# Reading a minibinder interface on chorismate pyruvate-lyase

The binder covers a mixed surface on a probable chorismate pyruvate-lyase from an unclassified Achromobacter. Helices and loops from near both ends of the target's chain meet short stretches of strand there, presenting aliphatic and aromatic side chains alongside polar and charged ones.

Target sequence: MQWNPYGPEAIQAVLSPGQWQGLGLPGSLTDRLRRLGEFRLCVREERTDAASDDEARAMGLAPGAPCWLREVEMSVDGLKCVAARSLTPLAASWDAWRGMRGLSERPLGSMLYDDPDVWRSPFEVTRLTAGSALFLMADAVARDAGATSPGLWARRSLFWRRDQPLLVAECFLPGFWVLSARASRSDGAGDGPGY

Starting minibinder, 92 residues: SDNEVIVTLTRKDIKTLGELLNEDEDFTDITMALALAIAQAGGNKDEDAEFEAIFTIEEAEALAKKVDEFKDEDDDLKKIFKIIAKALKKKQ

Folding the sequences together gives this model.
């Protein structure tokens, strides 16, 4: 499995409007999910754990570096839409990324997109392969919802605060594609006022 | 791997497929594989540049069937069909 950097304009000609909302548009995926219907977030895991070799390399860490890990699932109207895995070095979880520890069931996005001291690396994209931690979690979430997992597509980005990394990876589940396609056909207004 | 089919397509071929498959939810995995092929090539914008799209056998077969449905009306789709069919035959 290899993560590939991309420029959004390079892939826009191939993507439908619904797919574009996942991969192409910057900003909070949570805000987009809320426009699709009733958003819910469930924390599956929070713990200290070693980063995988791929994750450590992405963050510029030694192999096996201890990180604070958060794994969540997000649904809209009961449909599983996103499985997300976030890691930051353990020391960073007590410093620049301390707010990650206090989120409870609130989405990470408010720490990332509204803070002028946060920098973001460009998105990378992949098709998840069996055996990766994100694949295992995303596949489990999809099976609990009764879906098969024909392709598990994911994006990730590094966020930087005070030179401390936070890696966020988001896997798009079948519910995301269904709801995003419906919203694109109906002018994108959604079912009601989001706020 | 044993379930993977590599299809070498130009940027023009990928644009043609994107237009054919646009808004078809049943082809989401295929359009995403096309997007990944472009991402892997590092942004080469030459229409004749070649990209390797990686499909499962089932995905490549579904794509070939979809392209076959329209190929008699479009010379670009005839070319693409031959490329996919050749890649599928190589996997046998």
């Amino acid at each position: 499995m290899q993560w590939n950097p991309y420029g959004p304009e390079a892939i826009q000609a191939v993507l439908s409007p619904g797919q574009w909302q996942g991969l192409g548009l910057p900003g909070s995926l949570t805000d987009r999910l809320r426009r699709l219907g009733e958003f819910r977030l469930c924390v599956r895991e929070e713990r200290t754990d070693a980063a995988s070799d791929d994750e450590a390399r992405a963050m510029g860490l030694a192999p096996g570096a201890p990180c604070w890990l958060r794994e969540v699932e997000m649904s809209v109207d009961g449909l599983k839409c996103v499985a997300a895995r976030s890691l930051t070095p353990l020391a960073a979880s007590w410093d620049a990324w301390r707010g990650m520890r206090g989120l409870s069931e609130r989405p990470l996005g408010s720490m990332l997109y509204d803070d002028p001291d946060v920098w973001r690396s460009p998105f990378e994209v992949t098709r998840l392969t069996a055996g990766s931690a994100l694949f295992l979690m995303a596949d489990a979430v999809a099976r609990d919802a009764g879906a098969t997992s024909p392709g598990l597509w994911a994006r990730r980005s590094l966020f930087w605060r005070r030179d401390q990394p936070l890696l966020v990876a988001e896997c798009f589940l079948p519910g995301f594609w269904v709801l995003s396609a419906r919203a694109s056909r109906s002018d994108g207004a959604g079912d009601g006022p989001g706020y | 791997s044993d379930n993977e089919v590599i299809v070498t397509l130009t940027r023009k071929d990928i644009k043609t497929l994107g237009e054919l498959l646009n808004e078809d939810e049943d082809f989401t995995d295929i359009t995403m594989a096309l997007a990944l092929a472009i991402a892997q090539a590092g942004g080469n914008k030459d229409e004749d540049a070649e990209f390797e799209a990686i499909f499962t056998i089932e995905e490549a077969e579904a794509l070939a069937k979809k392209v076959d449905e329209f190929k008699d009306e479009d010379d670009d789709l005839k070319k693409i069909f031959k490329i996919i069919a050749k890649a599928l035959k190589k996997k046998q």

The binder's second helix makes most of the starting contacts. Each variant mutates the parent sequence, meaning the best design so far, and is compared with it. All structures and effects here are computed: a prediction decides each outcome, and nothing is measured in an assay.

## Ala39 to Ile

Binder Ala39, in the second helix, rests against target Tyr6. Introducing Ile here increases the predicted affinity. Ile39 keeps Tyr6 and also reaches target Ile11, while binder Met32 gains target Leu15. The larger hydrocarbon side chain probably fills space that a methyl group leaves open. Ile39 is carried forward.

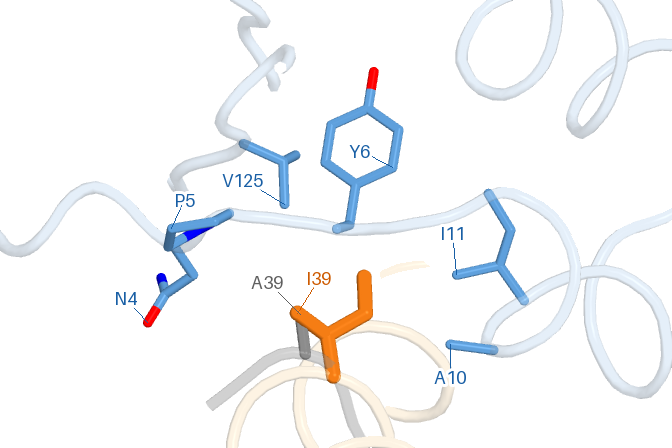
Ala39 to Ile near target Tyr6 and Ile11, with the old side chain gray, the new one orange and target residues blue. Here and below, any dashes link polar atoms that lie close in one sampled model; some don't hold up in repeat predictions, and the text doesn't count them.

## Met32 to Ile

Binder Met32, in the same helix, lies against target Leu15, Leu23, Trp153 and Trp177. The computed verdict on Ile is a large loss. The variant has no reliably placed complex. Methionine is long and flexible, and the shorter, branched isoleucine may be unable to follow the same hydrophobic contour.

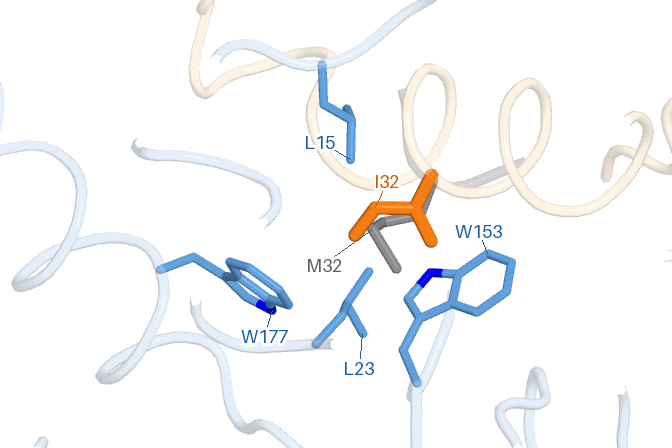
Met32 to Ile among target Leu15, Leu23, Trp153 and Trp177.

## Glu59 to Asp

Binder Glu59, in the third helix, forms a salt bridge with target Arg127. Shortening it to Asp greatly weakens predicted binding, and no dependable docking emerges. The charge is unchanged, so the likely problem is reach: aspartate is one methylene shorter.

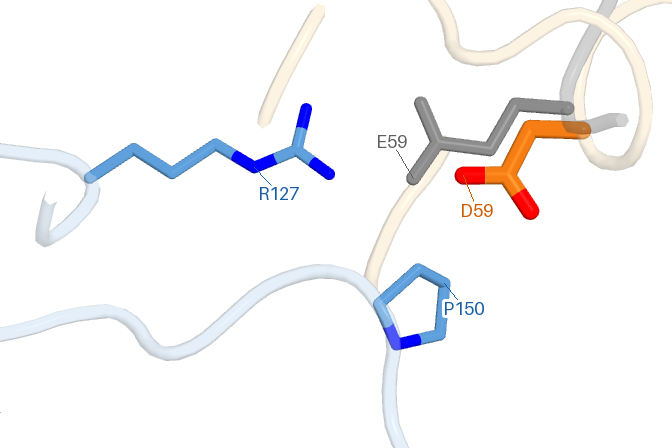
Glu59 to Asp near target Arg127 and Pro150.

## Asp29 to Pro and Gln40 to Glu

In the binder's second helix, Asp29 hydrogen-bonds to target Trp153 and Gln40 grazes target Asn4. The predicted effect of Pro29 with Glu40, judged against the parent sequence, is a large reduction. The binder's placement becomes uncertain. Proline's side chain cannot accept a hydrogen bond and Glu40 adds a charge, but their effects cannot be separated.

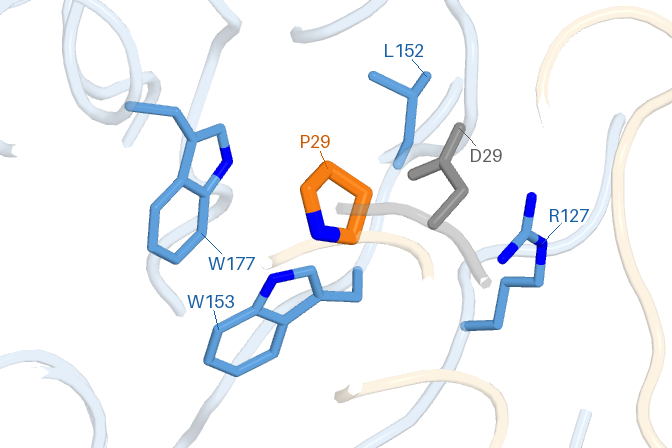
Asp29 to Pro near target Arg127, Leu152, Trp153 and Trp177.

## Asn22 to Gly

Binder Asn22 sits in the loop before the second helix and makes no consistent target contact. Introducing Gly raises the predicted affinity. Gly22 only brushes target Ser16, which hardly explains the gain; glycine's backbone freedom may help the loop settle. Gly22 joins the parent sequence.

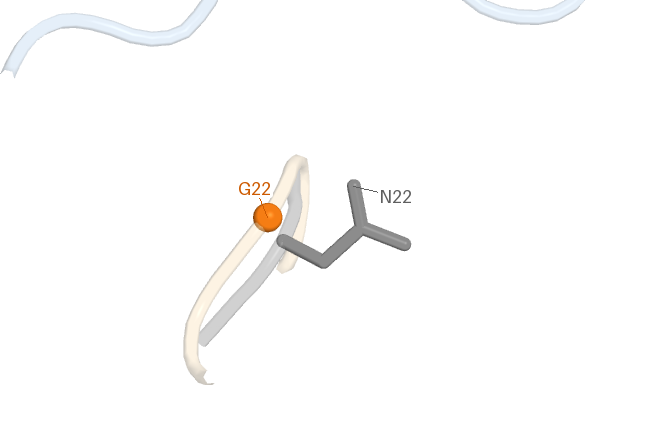
Asn22 to Gly, with no target residue close enough to be drawn.

## Ile39 to Ala

Binder Ile39 now touches target Asn4, Tyr6 and Ile11. Returning it to Ala draws a computed verdict of a large loss. Ala39 merely skims target Asn4, Pro5, Tyr6 and Val125. With Gly22 present too, this patch appears to need more bulk than a methyl group.

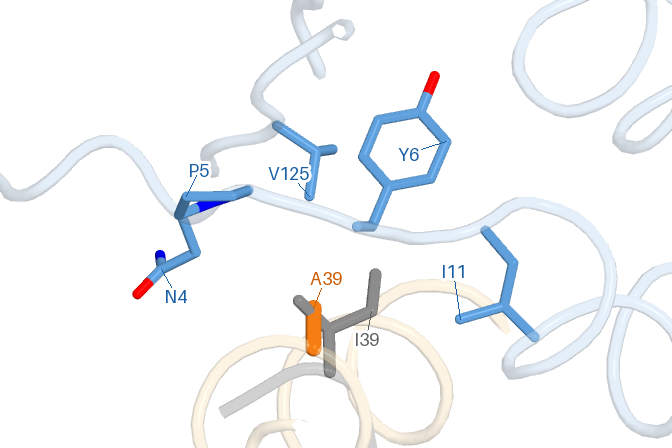
Ile39 to Ala near target Asn4, Pro5, Tyr6, Ile11 and Val125.

## Glu59 to Gln

Binder Glu59 pairs with target Arg127. Mutation to Gln sharply weakens predicted binding. Gln59 holds no steady contact, and the interface shifts: binder Glu4 takes over Arg127, while binder Asp29 and Met32 both lose target Trp153. Glutamine has glutamate's length without its charge, so together with the Asp variant this suggests that both are needed.

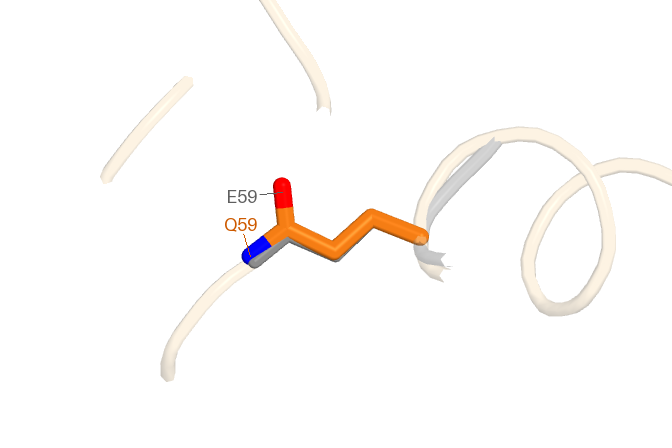
Glu59 to Gln, with the old binder laid onto the new pose and no target residue close enough to be drawn.

## Asp29 to Ser and Glu59 to Asp

Binder Asp29 hydrogen-bonds to target Trp153 and the backbone of target Gly151, while binder Glu59 bridges to target Arg127. The predicted effect of Ser29 with Asp59 is a large reduction. Ser29 only grazes Trp153, Asp59 has no lasting contact, and binder Glu4 again takes Arg127. Asp59 alone was costly in an earlier parent sequence, so serine's share is unknown.

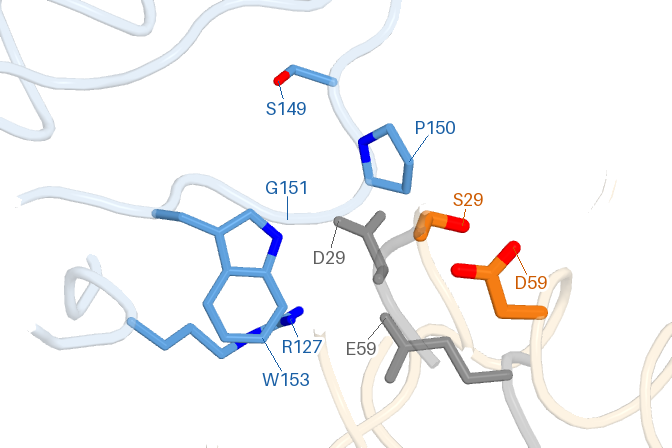
Asp29 to Ser and Glu59 to Asp near target Arg127, Gly151 and Trp153.

## Ile14 to Ala and Leu36 to Phe

Binder Ile14, in the first helix, meets target Val14, and binder Leu36, in the second, lies against target Asn4 and Trp153. Introducing Ala14 and Phe36 greatly decreases the predicted affinity. No trustworthy binding arrangement is found. One mutation removes hydrophobic bulk and the other adds it, and either could disturb the fit.

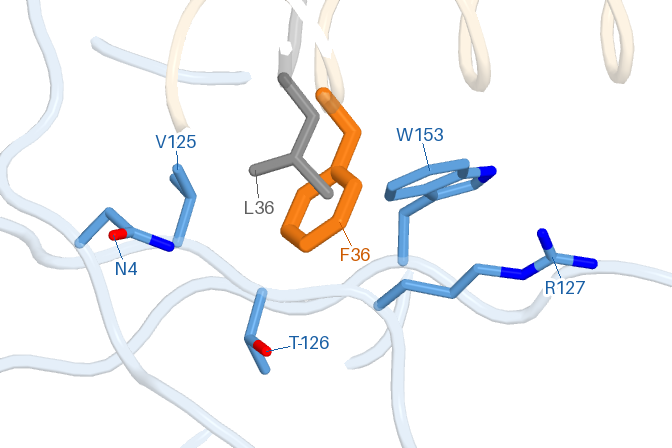
Leu36 to Phe near target Asn4, Val125, Thr126 and Trp153.

## Leu36 to Phe

Here only binder Leu36, the neighbor of target Asn4 and Trp153, changes. The computed verdict on Phe is a loss. Phe36 keeps both partners and adds target Val125 and Thr126, so more contact need not mean a better fit; the rigid ring may crowd the site. The milder decline suggests that Ala14 added to the previous variant's damage.

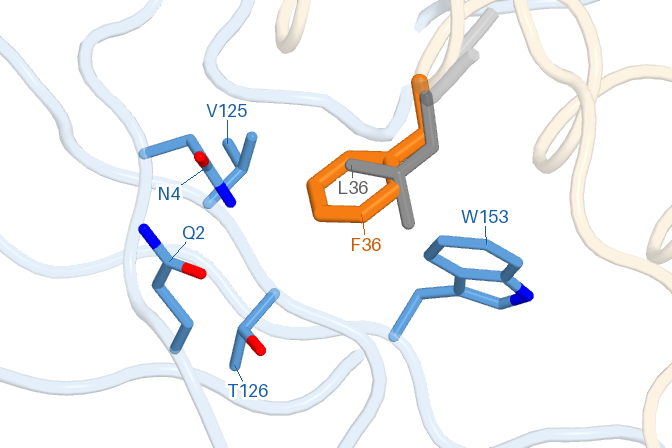
Leu36 to Phe near target Gln2, Asn4, Val125, Thr126 and Trp153.

## Gly43 to Asn and Glu59 to Phe

Binder Gly43, in the loop after the second helix, lightly touches target Ala10, and binder Glu59 pairs with target Arg127. Asn43 with Phe59 greatly weakens predicted binding, leaving the complex poorly defined. Phenylalanine cannot form the salt bridge, which fits the other results at 59, although Asn43 may also contribute.

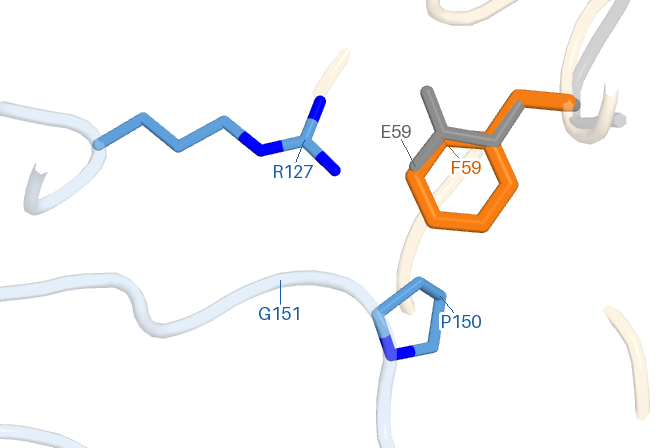
Glu59 to Phe near target Arg127, Pro150 and Gly151, with the variant laid onto the earlier design's pose.

## Arg11 to Ile

Binder Arg11, in the first helix, makes only glancing contact with target Ala10. The predicted effect of Ile is a large reduction. Ile11 has no stable target partner, but losing so faint a contact does not explain the outcome. An effect on the binder's own helix or charge is possible.

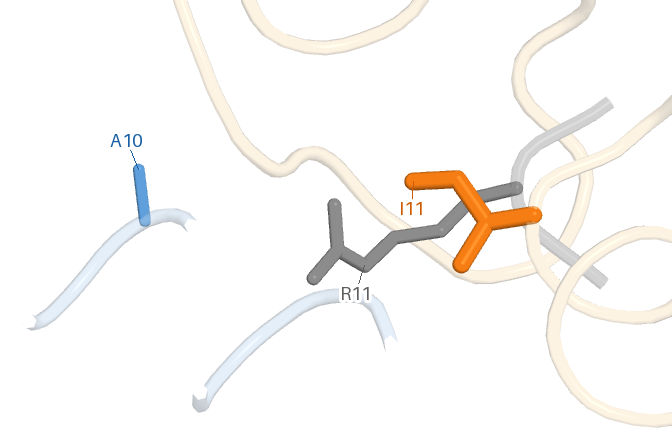
Arg11 to Ile near target Ala10.

## Asp29 to Val

Binder Asp29 hydrogen-bonds to target Trp153 and the Gly151 backbone. Introducing Val greatly lowers the predicted affinity, and the binder cannot be placed with confidence. Valine is similar in size but has no side-chain acceptor, which suggests that this position depends on polar contacts.

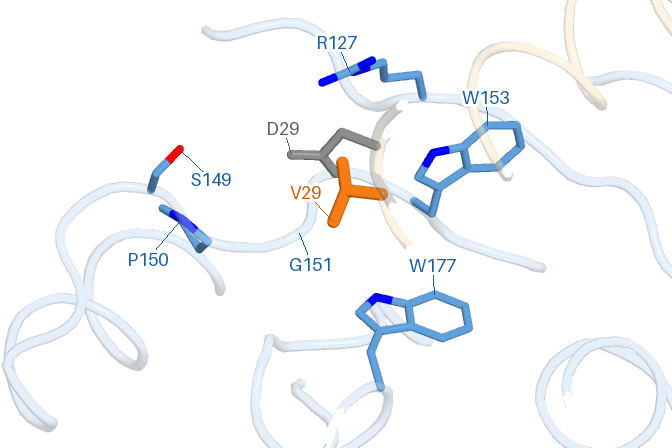
Asp29 to Val near target Arg127, Gly151, Trp153 and Trp177.

## Ile39 to Asn

Binder Ile39 sits against target Asn4, Tyr6 and Ile11. For Asn, the computed verdict is a large loss, with no convincing bound structure. An amide beside this largely nonpolar patch would probably shed water without finding compensating hydrogen bonds. Position 39 appears to need hydrophobicity as well as bulk.

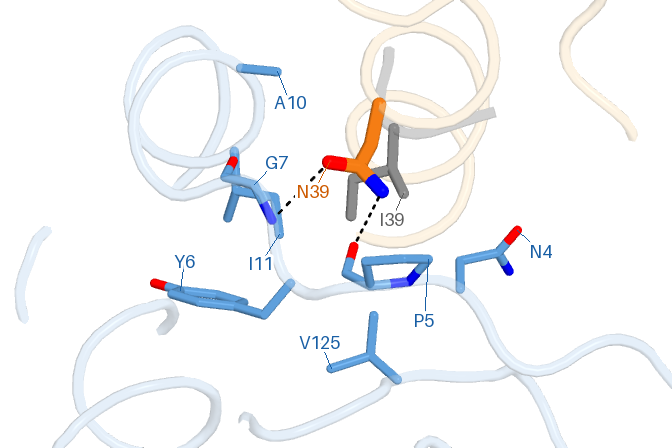
Ile39 to Asn near target Asn4, Tyr6, Ala10 and Ile11.

## Glu23 to Asp and Thr28 to Ile

Binder Glu23, in the loop before the second helix, hydrogen-bonds to target Ser16 and touches target Ser184; binder Thr28, in that helix, rests on target Trp177. Asp23 with Ile28 improves predicted binding. Asp23 now lies against target Ala181, and Ile28 keeps Trp177 while adding target Gln19. Binder Glu25 loses Ala181 and its salt bridge to target Arg185. Better nonpolar cover of the tryptophan may help, but neither mutation is isolated. Both are carried forward.

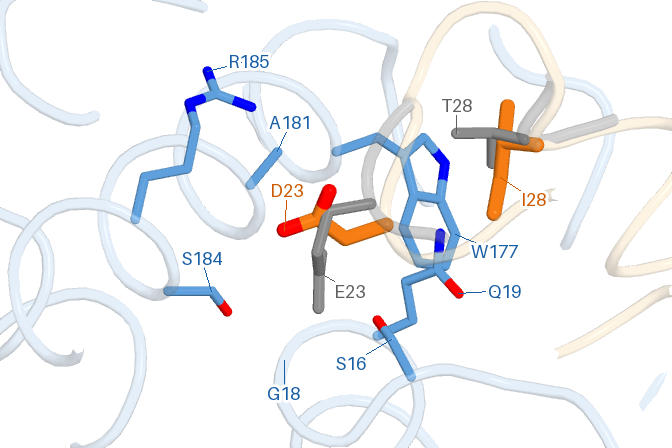
Glu23 to Asp and Thr28 to Ile near target Ser16, Gln19, Trp177, Ala181 and Ser184.

## Asp23 to Glu and Asp29 to Glu

Binder Asp23 touches target Ala181, and binder Asp29 hydrogen-bonds to target Trp153. The predicted effect of lengthening both to Glu is a large reduction. Glu23 hydrogen-bonds to target Ser16 and Ser184. Glu29 trades Trp153 for a salt bridge with target Arg127 and a hydrogen bond to the target's Leu152 backbone. Every substitution at 29 gives up the Trp153 bond or a reliable complex, so that bond may matter more than the new ones, though Glu23 could share the cost.

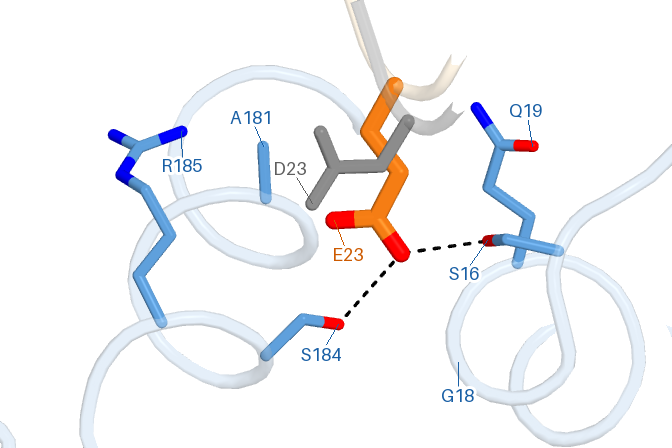
Asp23 to Glu near target Ser16, Gln19, Ala181 and Ser184.

## Glu25 to Val

Binder Glu25, in the loop, now lies against target Trp177 and Val178. Introducing Val leaves the predicted affinity essentially unchanged. Val25 touches the same residues, suggesting that nonpolar contact serves here and the charge is dispensable. The parent sequence keeps Glu25.

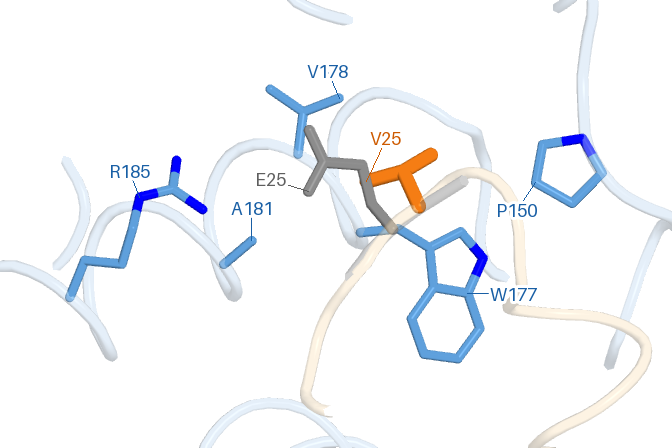
Glu25 to Val near target Trp177, Val178, Ala181 and Arg185.

## Ile28 to Val and Ile39 to Val

Binder Ile28 contacts target Gln19 and Trp177, and binder Ile39 contacts target Asn4, Tyr6 and Val125. The computed verdict on Val at both positions is neutral. Val28 keeps Trp177, Val39 keeps Asn4 and Tyr6, and binder Ala35 gains target Leu15. The smaller branched side chains apparently preserve enough packing. Both isoleucines stay in the parent sequence.

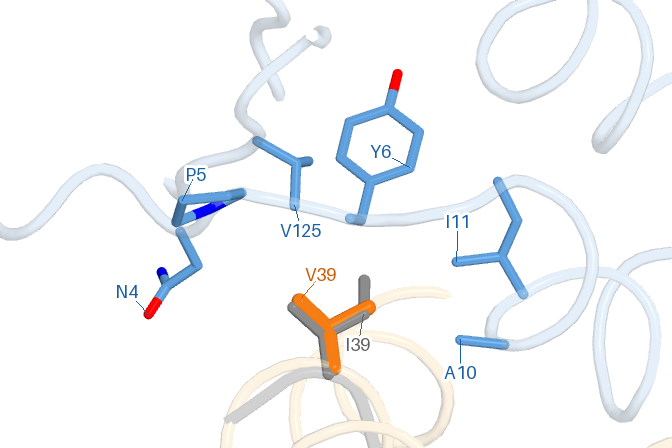
Ile39 to Val near target Asn4, Tyr6, Ile11 and Val125.

## The resulting design

The best design carries Asn22 to Gly, Glu23 to Asp, Thr28 to Ile and Ala39 to Ile. Its predicted binding is far better than the starting design's, and its interface is modelled with confidence.

Final sequence: SDNEVIVTLTRKDIKTLGELLGDDEDFIDITMALALAIIQAGGNKDEDAEFEAIFTIEEAEALAKKVDEFKDEDDDLKKIFKIIAKALKKKQ

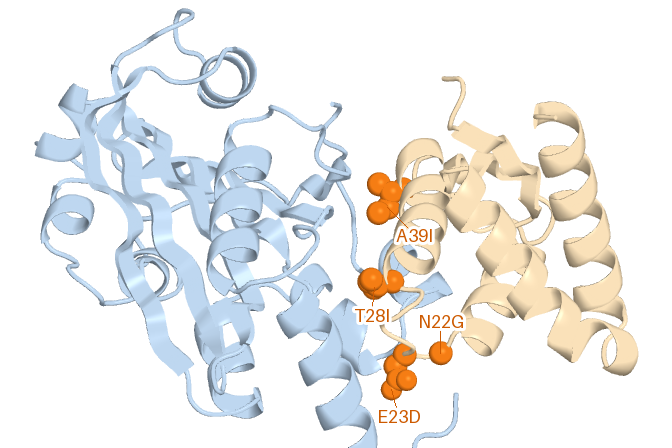
The whole final complex, with the target pale blue, the binder pale orange and the side chains that differ from the start as orange spheres.

## What this target wants from a binder

The predictions favor a helix whose hydrophobic side chains match the target's shape. At binder position 32 they prefer flexible Met over Ile against target Leu15, Leu23 and Trp153, and at 36 they prefer Leu over Phe beside Trp153. Position 39 suits a branched hydrophobic residue against target Tyr6, with Ala apparently too small and Asn too polar. Ile at 28 covers target Trp177, and Val at both 28 and 39 does about as well.

They also favor precisely placed acids: binder Glu59, with the length and charge to pair with target Arg127, and binder Asp29, hydrogen-bonded to target Trp153. Avoid shortening or neutralizing the first, or making the second nonpolar.

Around this core, the predictions favor binder Gly22 and, in combination with Ile28, Asp23, while position 25 accepts Glu or Val. Keep binder Arg11, although its role is unexplained, and probably Ile14 against target Val14. Extra contacts are no guarantee of progress, since variants that add them can still be predicted to bind more weakly.